User: The target is a bacterial F420-dependent LLM class oxidoreductase of the TIGR03619 family: MKFGVMFSNVAAFAEPEGARALATTAEEVGFESVWTVEHAVVPKGYESAYPYSPSGKMPGGEFIALPDPFVWLSYVAALTSTIKLGTGIAILPQRNPVITAKEVASLDRLSSGRVLLGVGAGWLAEEFAALGVPFERRGDRLDEYIKALRVLWNDESPTFSGEFVSFTDCVCLPQPTRRQRPHRHRRSYTSSCSTGRRARRRLLPGVGQTG

The starting design is a 66-residue minibinder: MKFKYSKEELKEIMKAFKELAEKKGIEILFPQLDPDNLKFVGFDEKGKSLSKEEIKKIYDKFNLKF

The two are predicted to dock like this:
Amino acid sequence: MKFGVMFSNVAAFAEPEGARALATTAEEVGFESVWTVEHAVVPKGYESAYPYSPSGKMPGGEFIALPDPFVWLSYVAALTSTIKLGTGIAILPQRNPVITAKEVASLDRLSSGRVLLGVGAGWLAEEFAALGVPFERRGDRLDEYIKALRVLWNDESPTFSGEFVSFTDCVCLPQPTRRQRPHRHRRSYTSSCSTGRRARRRLLPGVGQTG
Amino acid sequence: MKFKYSKEELKEIMKAFKELAEKKGIEILFPQLDPDNLKFVGFDEKGKSLSKEEIKKIYDKFNLKF
């Protein structure tokens, strides 16, 4: 049986003492993984509907502390040895995919292959606007960015020509460890993860997936 | 928000939820966030969960508000 801790990077666990206590205790008790959630900003008075609550509002509202997933996971990676370090989910279409490829590969190397990358399309249009990223076609961008990530991680001289991202004859080092090079990430284990009800399925490594 | 549990308290709380989920055959445990209390709600892809009575029993053991 596999047990993960969700919402690992929020509220009291956003502080150094809380993050350390949660991650090291989860590992000691025998949890398989810790999972982060993402928002870069939550604009006050947002009108977009939060898909996981009947009220349409996030638990804790706009004021809950929520460190960046990769920064938080890097912090706890240094404090742990075996527990998997998951995003459930990273909102890939609101991020630069080339920078994200570097961040994920770096974390995977620094953690000796413990990264589980779950991705989703996002739901908060006002957040996309604050980031200067189009909300429209975020599902199409998600699909393309996944392909771009795989090229950046696996090819010796990455070249990719997409509608939303393009690069030619690059070097993106480090690469993820071979054991953790994803072909395709599994969906989240729970429908209550930070993706919307109509958002694209999240990708997570899973039992029976080809690596 | 301040973390209010000792390491040993957190360990015993997490052990209790994990042990109960194992006994019930719940394969995936995802705690629902509660800043003042750690909630570990059992959930798998098929919708199995810990009962309210089972969760309350753990909360009562550790003097947590349900």

Where does it sit?

Advisor: The binder's first helix lies against target A21, L22, T25 and V29 and reaches target F3 and F31, a largely nonpolar surface. Its first strand runs beside target residues 3 to 6. All structures and outcomes here are computed predictions, untested by experiment.

User: Binder K7, in the first helix, hydrogen-bonds to target T24 and forms a salt bridge with target E28. Binder E27, in a loop, bonds to the backbone of target K2. Does K7V+E27K push predicted affinity up or down?

Advisor: Neither direction, it seems, so the starting design stays. Both new residues only graze the target. Binder K11 takes over the salt bridge, which may compensate.

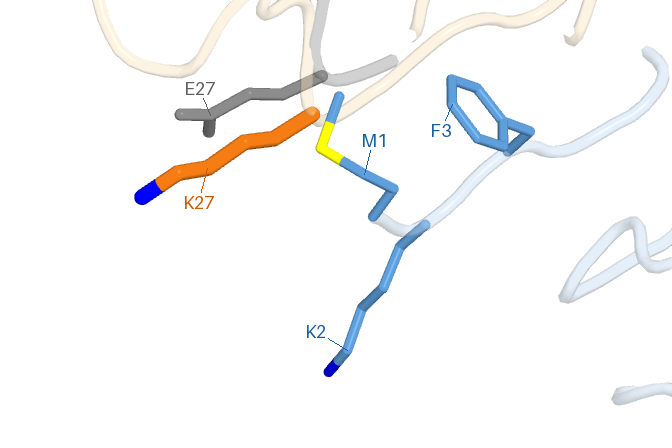
E27K beside target M1, K2 and F3, with the old side chain gray, the new one orange and the target's residues blue. Each close-up shows one of several predicted models, with close polar atoms joined by dashes; the text goes by what most predictions agree on, which may be fewer bonds.

User: What's the likely effect of A21M+E27P+F30Y? Binder A21, in the helix, touches target F3, and the strand's F30 touches target M6.

Advisor: Likely a gain in binding, and all three edits carry forward. The pose shifts: M21 reaches target F3 and F31, Y30 meets target M6 and F7, and P27 touches target M1 and bonds to the backbone of target G4. Fuller packing and better strand pairing may both contribute.

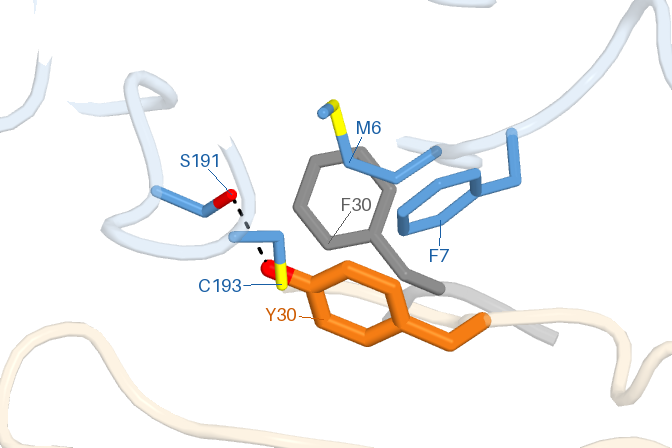
F30Y with target M6, F7, S191 and C193, the old binder overlaid on the new pose.

User: The binder helix's M14 nestles among target L22, T25, A26 and F31, while the strand's P31 meets target F7 and F13. Good or bad for binding: M14E+P31W?

Advisor: Very bad, by prediction. The binder sits differently, with E14 against target F3 and W31 against target F3 and F31. The cost of burying a charge in methionine's nonpolar pocket is a plausible cause, as is tryptophan's bulk.

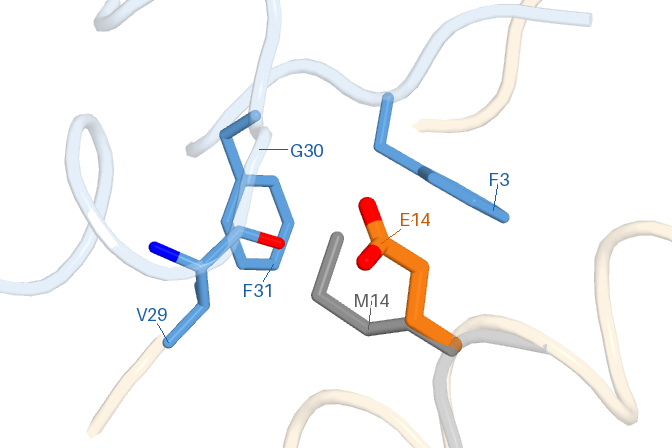
M14E with target F3, V29, G30 and F31, the old binder overlaid on the new pose.

User: The binder's terminal M1 touches target A11 and A12, and its helical L10 touches target A21 and T25. Is M1Y+L10N a stronger binder than the best design so far?

Advisor: No, it is predicted to be far weaker. Y1 keeps the same partners, but N10 only brushes target T25, and binder K7 loses its hydrogen bond. I suspect polar asparagine cannot replace leucine's packing.

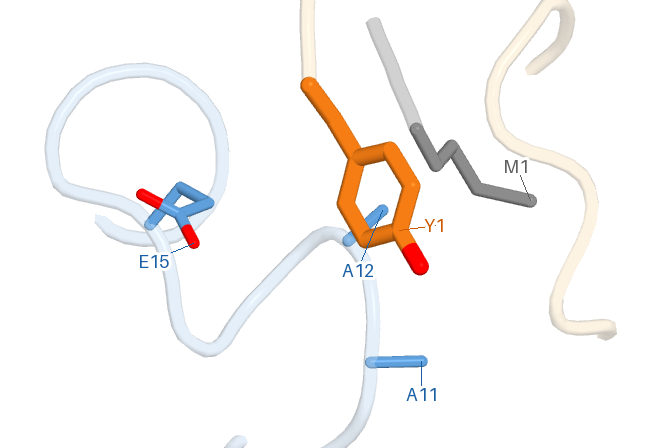
M1Y with target A11, A12 and E15, the old binder overlaid on the new pose.

User: Imagine the best design so far with M14I+P27E+K61Y. This changes the pocket methionine, the proline beside target M1, and a second-helix lysine with no steady contact. How would affinity compare?

Advisor: Much lower affinity is expected. No reliable pose emerges, so contacts cannot explain it. Isoleucine branches near the backbone and may fit less well than flexible methionine.

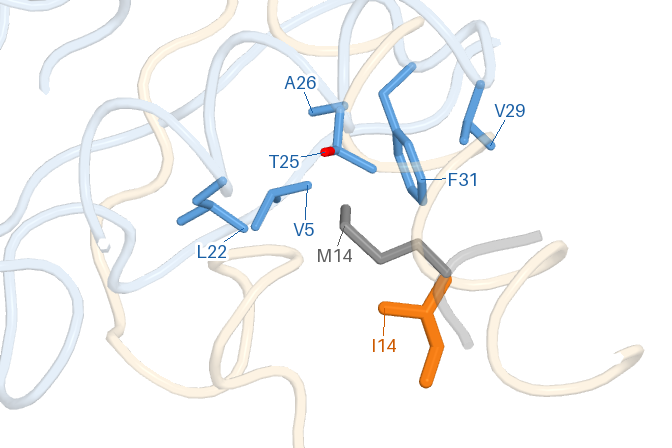
M14I overlaid on the earlier pose, with target V5, L22, T25, A26, V29 and F31.

User: Does M14K+M21A+P27E improve binding? Besides the pocket methionine and that proline, it replaces binder M21, which covers target F3 and F31.

Advisor: No, the prediction is a regression. In a different pose, K14 lies by target F3, G30 and F31, A21 meets target M1, and E27 bonds to the backbone of target K2. Lysine's charge may keep it out of the pocket.

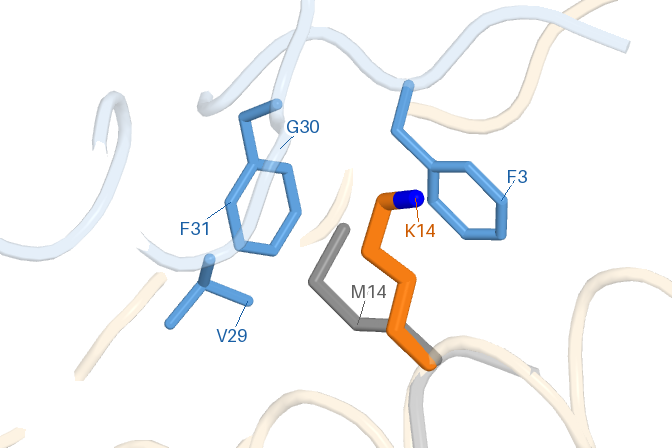
M14K with target F3, V29, G30 and F31, the old binder overlaid on the new pose.

User: Binder P27 contacts target M1 and G4, binder Y30 rests on target M6 and F7, and the loop residue S49 has no steady partner. Does P27E+Y30G+S49I push affinity up or down?

Advisor: Down, as modelled. E27 keeps proline's contacts and I49 stays unengaged, but G30 only skims target M6. Glycine probably costs both aromatic packing and strand rigidity.

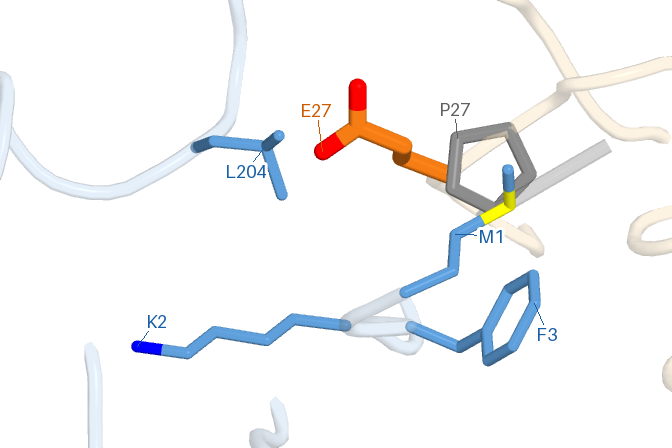
P27E with target M1, K2, F3 and L204.

User: What's the likely effect of M14R+E22R? Binder M14 fills the pocket, and E22, further along the helix, leans on target F3.

Advisor: Likely a large loss in binding. There is no dependable pose to interpret, though a bulky, charged arginine seems ill suited to that pocket.

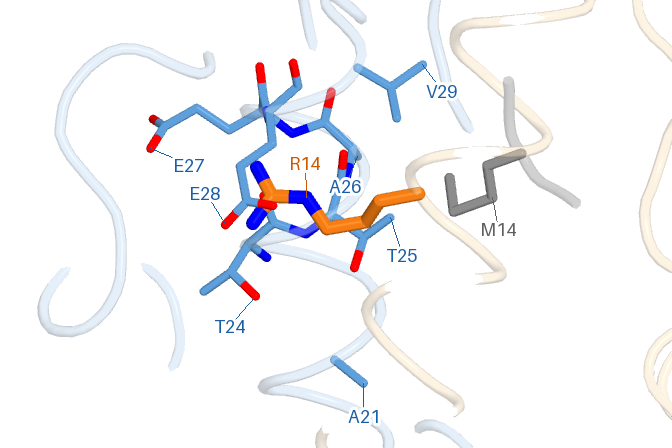
M14R overlaid on the earlier pose, with target A21 and T24 through V29.

User: Good or bad for binding: M14K+P31V+G42P? Binder M14 is in the pocket, P31 meets target F7 and F13, and the second strand's G42 has no steady contact.

Advisor: Neither good nor bad in the prediction, so it is not kept. The pose differs: K14 lies by target F3, V29, G30 and F31, and V31 makes backbone hydrogen bonds with target G4 and M6. That alternative strand pairing may offset the loss of methionine.

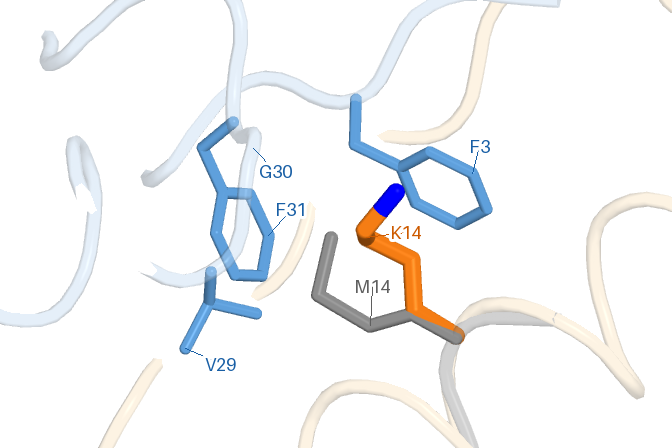
M14K with target F3, V29, G30 and F31, the old binder overlaid on the new pose.

User: Binder L10 touches target A21 and T25. The strand's L29 bonds to target G4 and M6 and touches target V5 and F31, while the loop residue L38 meets target F13. Is L10I+L29A+L38K stronger than the best design so far?

Advisor: No, it is computed to be much weaker. The pose shifts and I10 moves to target F13. A29 keeps its backbone bonds but loses target V5, and K38 disengages. Backbone pairing apparently needs support from nonpolar side chains.

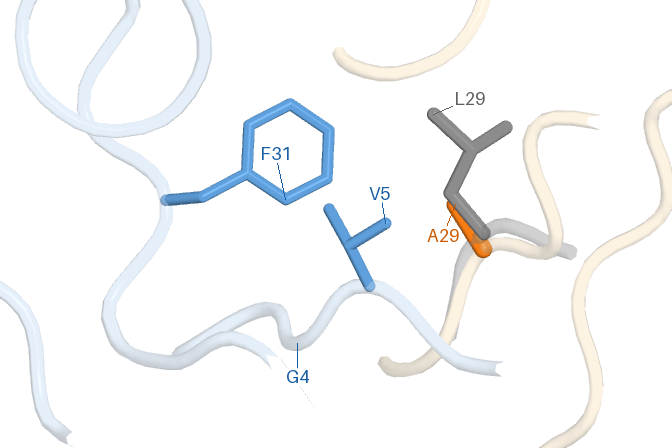
L29A with target G4, V5 and F31.

User: Imagine M1F+P31V+F43E. Binder M1 touches target A11 and A12, binder P31 touches target F7 and F13, and the second strand's F43 has no steady partner. How would affinity compare?

Advisor: Predicted affinity is higher, making this the best design so far. F1 meets target A11 and I64. V31 keeps proline's partners, adding target V10 and a backbone hydrogen bond with target M6. Valine has the amide hydrogen that proline lacks, which could help, but no single edit can be credited.

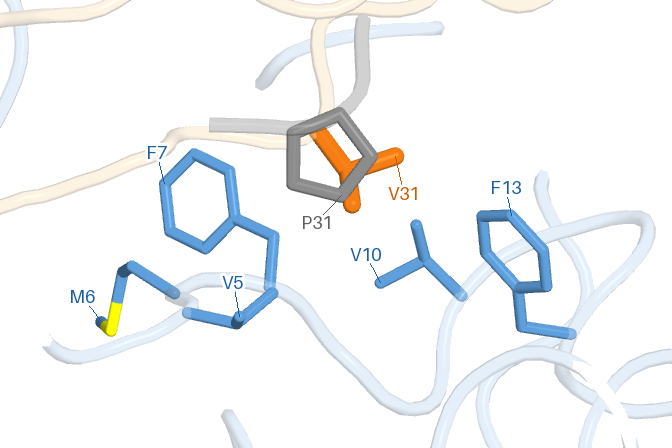
P31V with target V5, M6, F7, V10 and F13.

User: Does M14D+K15T+E22D improve binding? These helix positions touch the pocket, target V29 and target F3, respectively.

Advisor: No, a severe regression is predicted, and the mutant cannot be placed reliably. All three side chains shorten, and aspartate would probably be costly to bury.

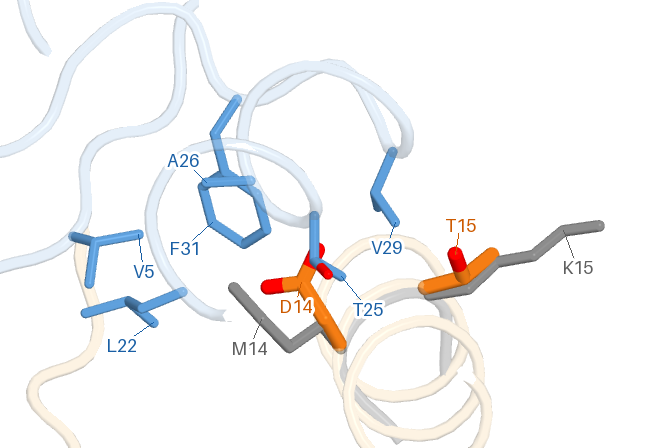
M14D+K15T overlaid on the earlier pose, with target V5, L22, T25, A26, V29 and F31.

User: Binder F3, in the opening loop, touches target F13 and A21, and the helix's K11 touches target T25. Binder P27 now also reaches target V207 and G208. Does F3W+K11Y+P27E push affinity up or down?

Advisor: Sharply down, by prediction. W3 adds target E17 and G18, and Y11 adds target E28 and V29. However, the pose shifts, E27 pairs with target K2 instead of G4, and binder M14 loses target L22. The added contacts seem not to repay that displacement.

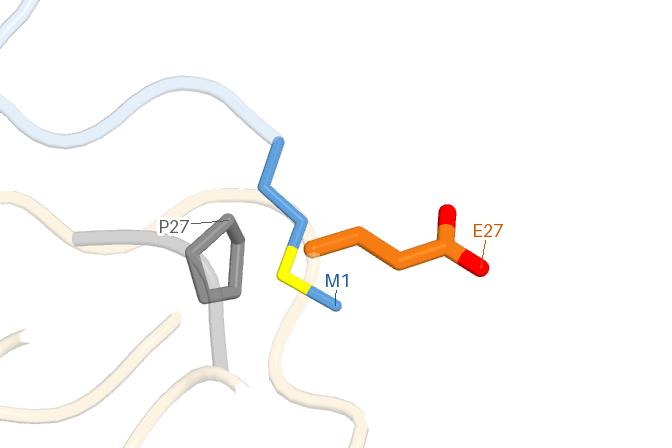
P27E with target M1, the old binder overlaid on the new pose.

User: What's the likely effect of F1V+K7I+E45D? Binder F1 touches target A11 and I64, binder K7 bonds to target T24 and E28, and the loop residue E45 contacts target L203 and L204.

Advisor: Likely no real change, so the edits are dropped. V1 meets target A11 and A12, I7 makes only glancing contact, and D45 keeps just target L203. Binder K11 again picks up target E28, which may make K7 dispensable.

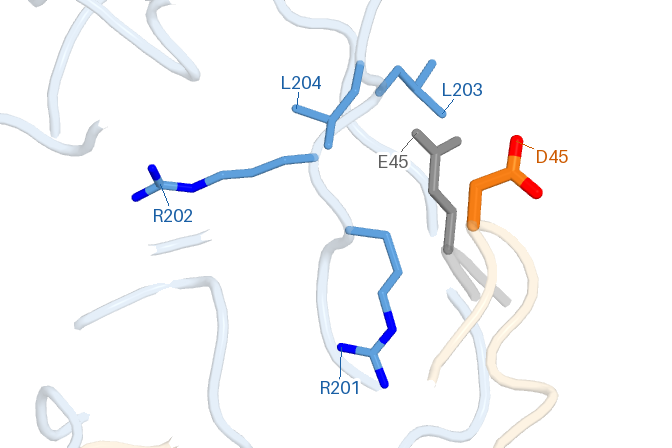
E45D with target R201, R202, L203 and L204.

User: Good or bad for binding: M14F+I26A+P27E? Along with the pocket methionine and the loop proline, this replaces binder I26, which brushes target M1 and F3.

Advisor: Very bad, the prediction suggests, with no trustworthy pose to show why. A rigid ring may not fit the pocket, but the loop edits could equally be responsible.

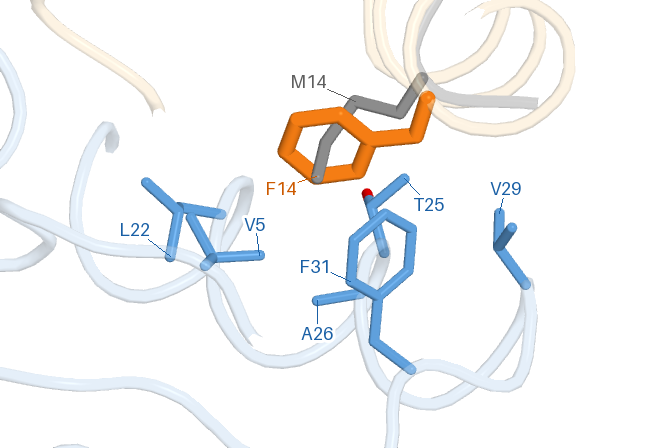
M14F with target V5, L22, T25, A26, V29 and F31.

User: F1M+P27E restores two starting residues, one at the contact with target A11 and I64, the other at the bond to target G4. Is this mutant stronger than the best design so far?

Advisor: No, far weaker as modelled. Binder M1 returns to target A11 and A12. The pose shifts, E27 pairs with target K2, and binder M14 loses target L22. Proline's restricted backbone may help hold the strand in register, though its effect is not isolated.

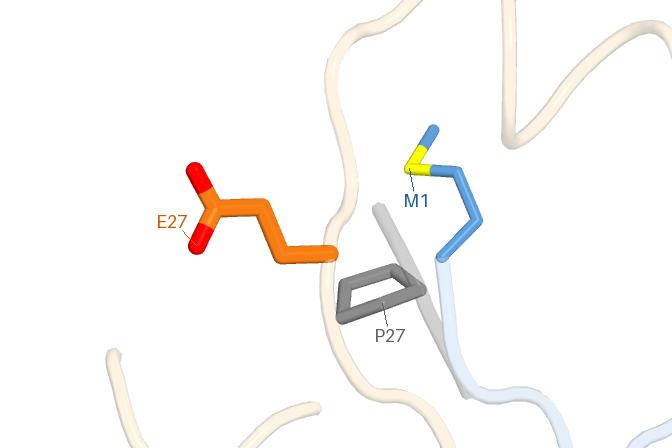
P27E with target M1, the old binder overlaid on the new pose.

User: Binder V31 bonds to target M6 and touches target F7, V10 and F13. The following loop's L33 touches target A11 and I64. Does V31P+L33G improve binding?

Advisor: Yes, an improvement is predicted, and both edits are kept. P31 rests on target F7 and F13, while G33 merely grazes target G60. These thinner contacts do not explain the gain. Elsewhere, binder M21 picks up target F31 and binder I28 picks up target M6, so the binder may settle more comfortably.

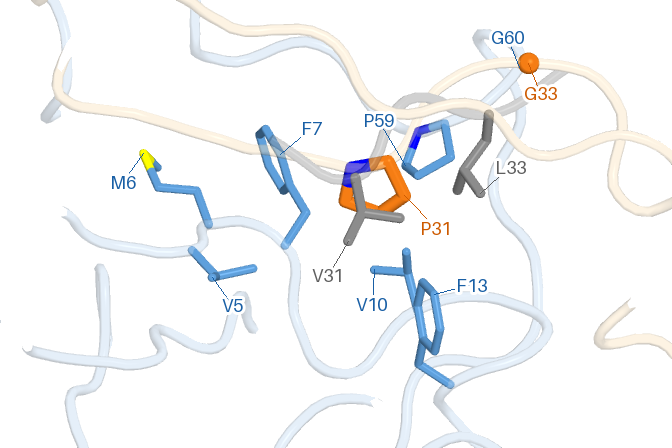
V31P+L33G with target V5, M6, F7, V10, F13, P59 and G60.

User: Which design is best overall, and what does this target want?

Advisor: That last mutant, which is the start plus M1F+A21M+E27P+F30Y+L33G+F43E. It is predicted to bind far better than the start, with a confidently modelled interface: FKFKYSKEELKEIMKAFKELMEKKGIPILYPQGDPDNLKFVGEDEKGKSLSKEEIKKIYDKFNLKF

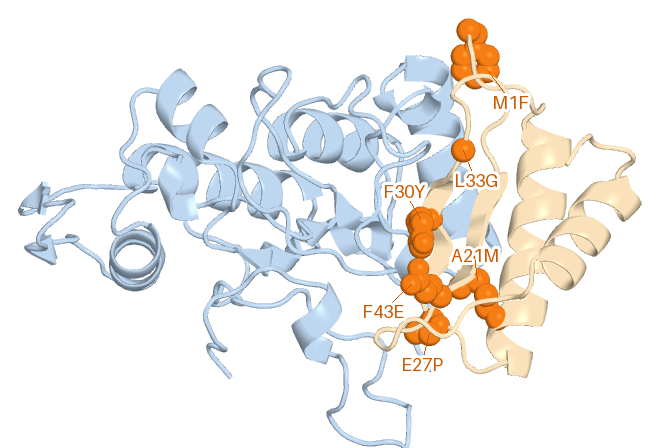
The final complex, with the target pale blue, the binder pale orange and side chains that differ from the start as orange spheres.

The predictions favor a binder helix with a nonpolar face: leucine at 10 against target A21 and T25, methionine at 14 among target L22, T25, A26 and F31, and methionine at 21 over target F3 and F31. They also favor proline at binder 27, leading into a strand paired with target G4 and M6, with leucine at 29 and an aromatic ring at 30. Binder 31 accepts proline or valine, 33 can be glycine, and the salt bridge from 7 appears replaceable.

The predictions argue against shrinking binder 29 or 30, making 10 polar, or returning 27 to glutamate. They also discourage replacing binder M14, since every such mutant does worse except one with lysine, which draws level in another pose. Because the edits all come in groups, these preferences for individual positions remain inferences.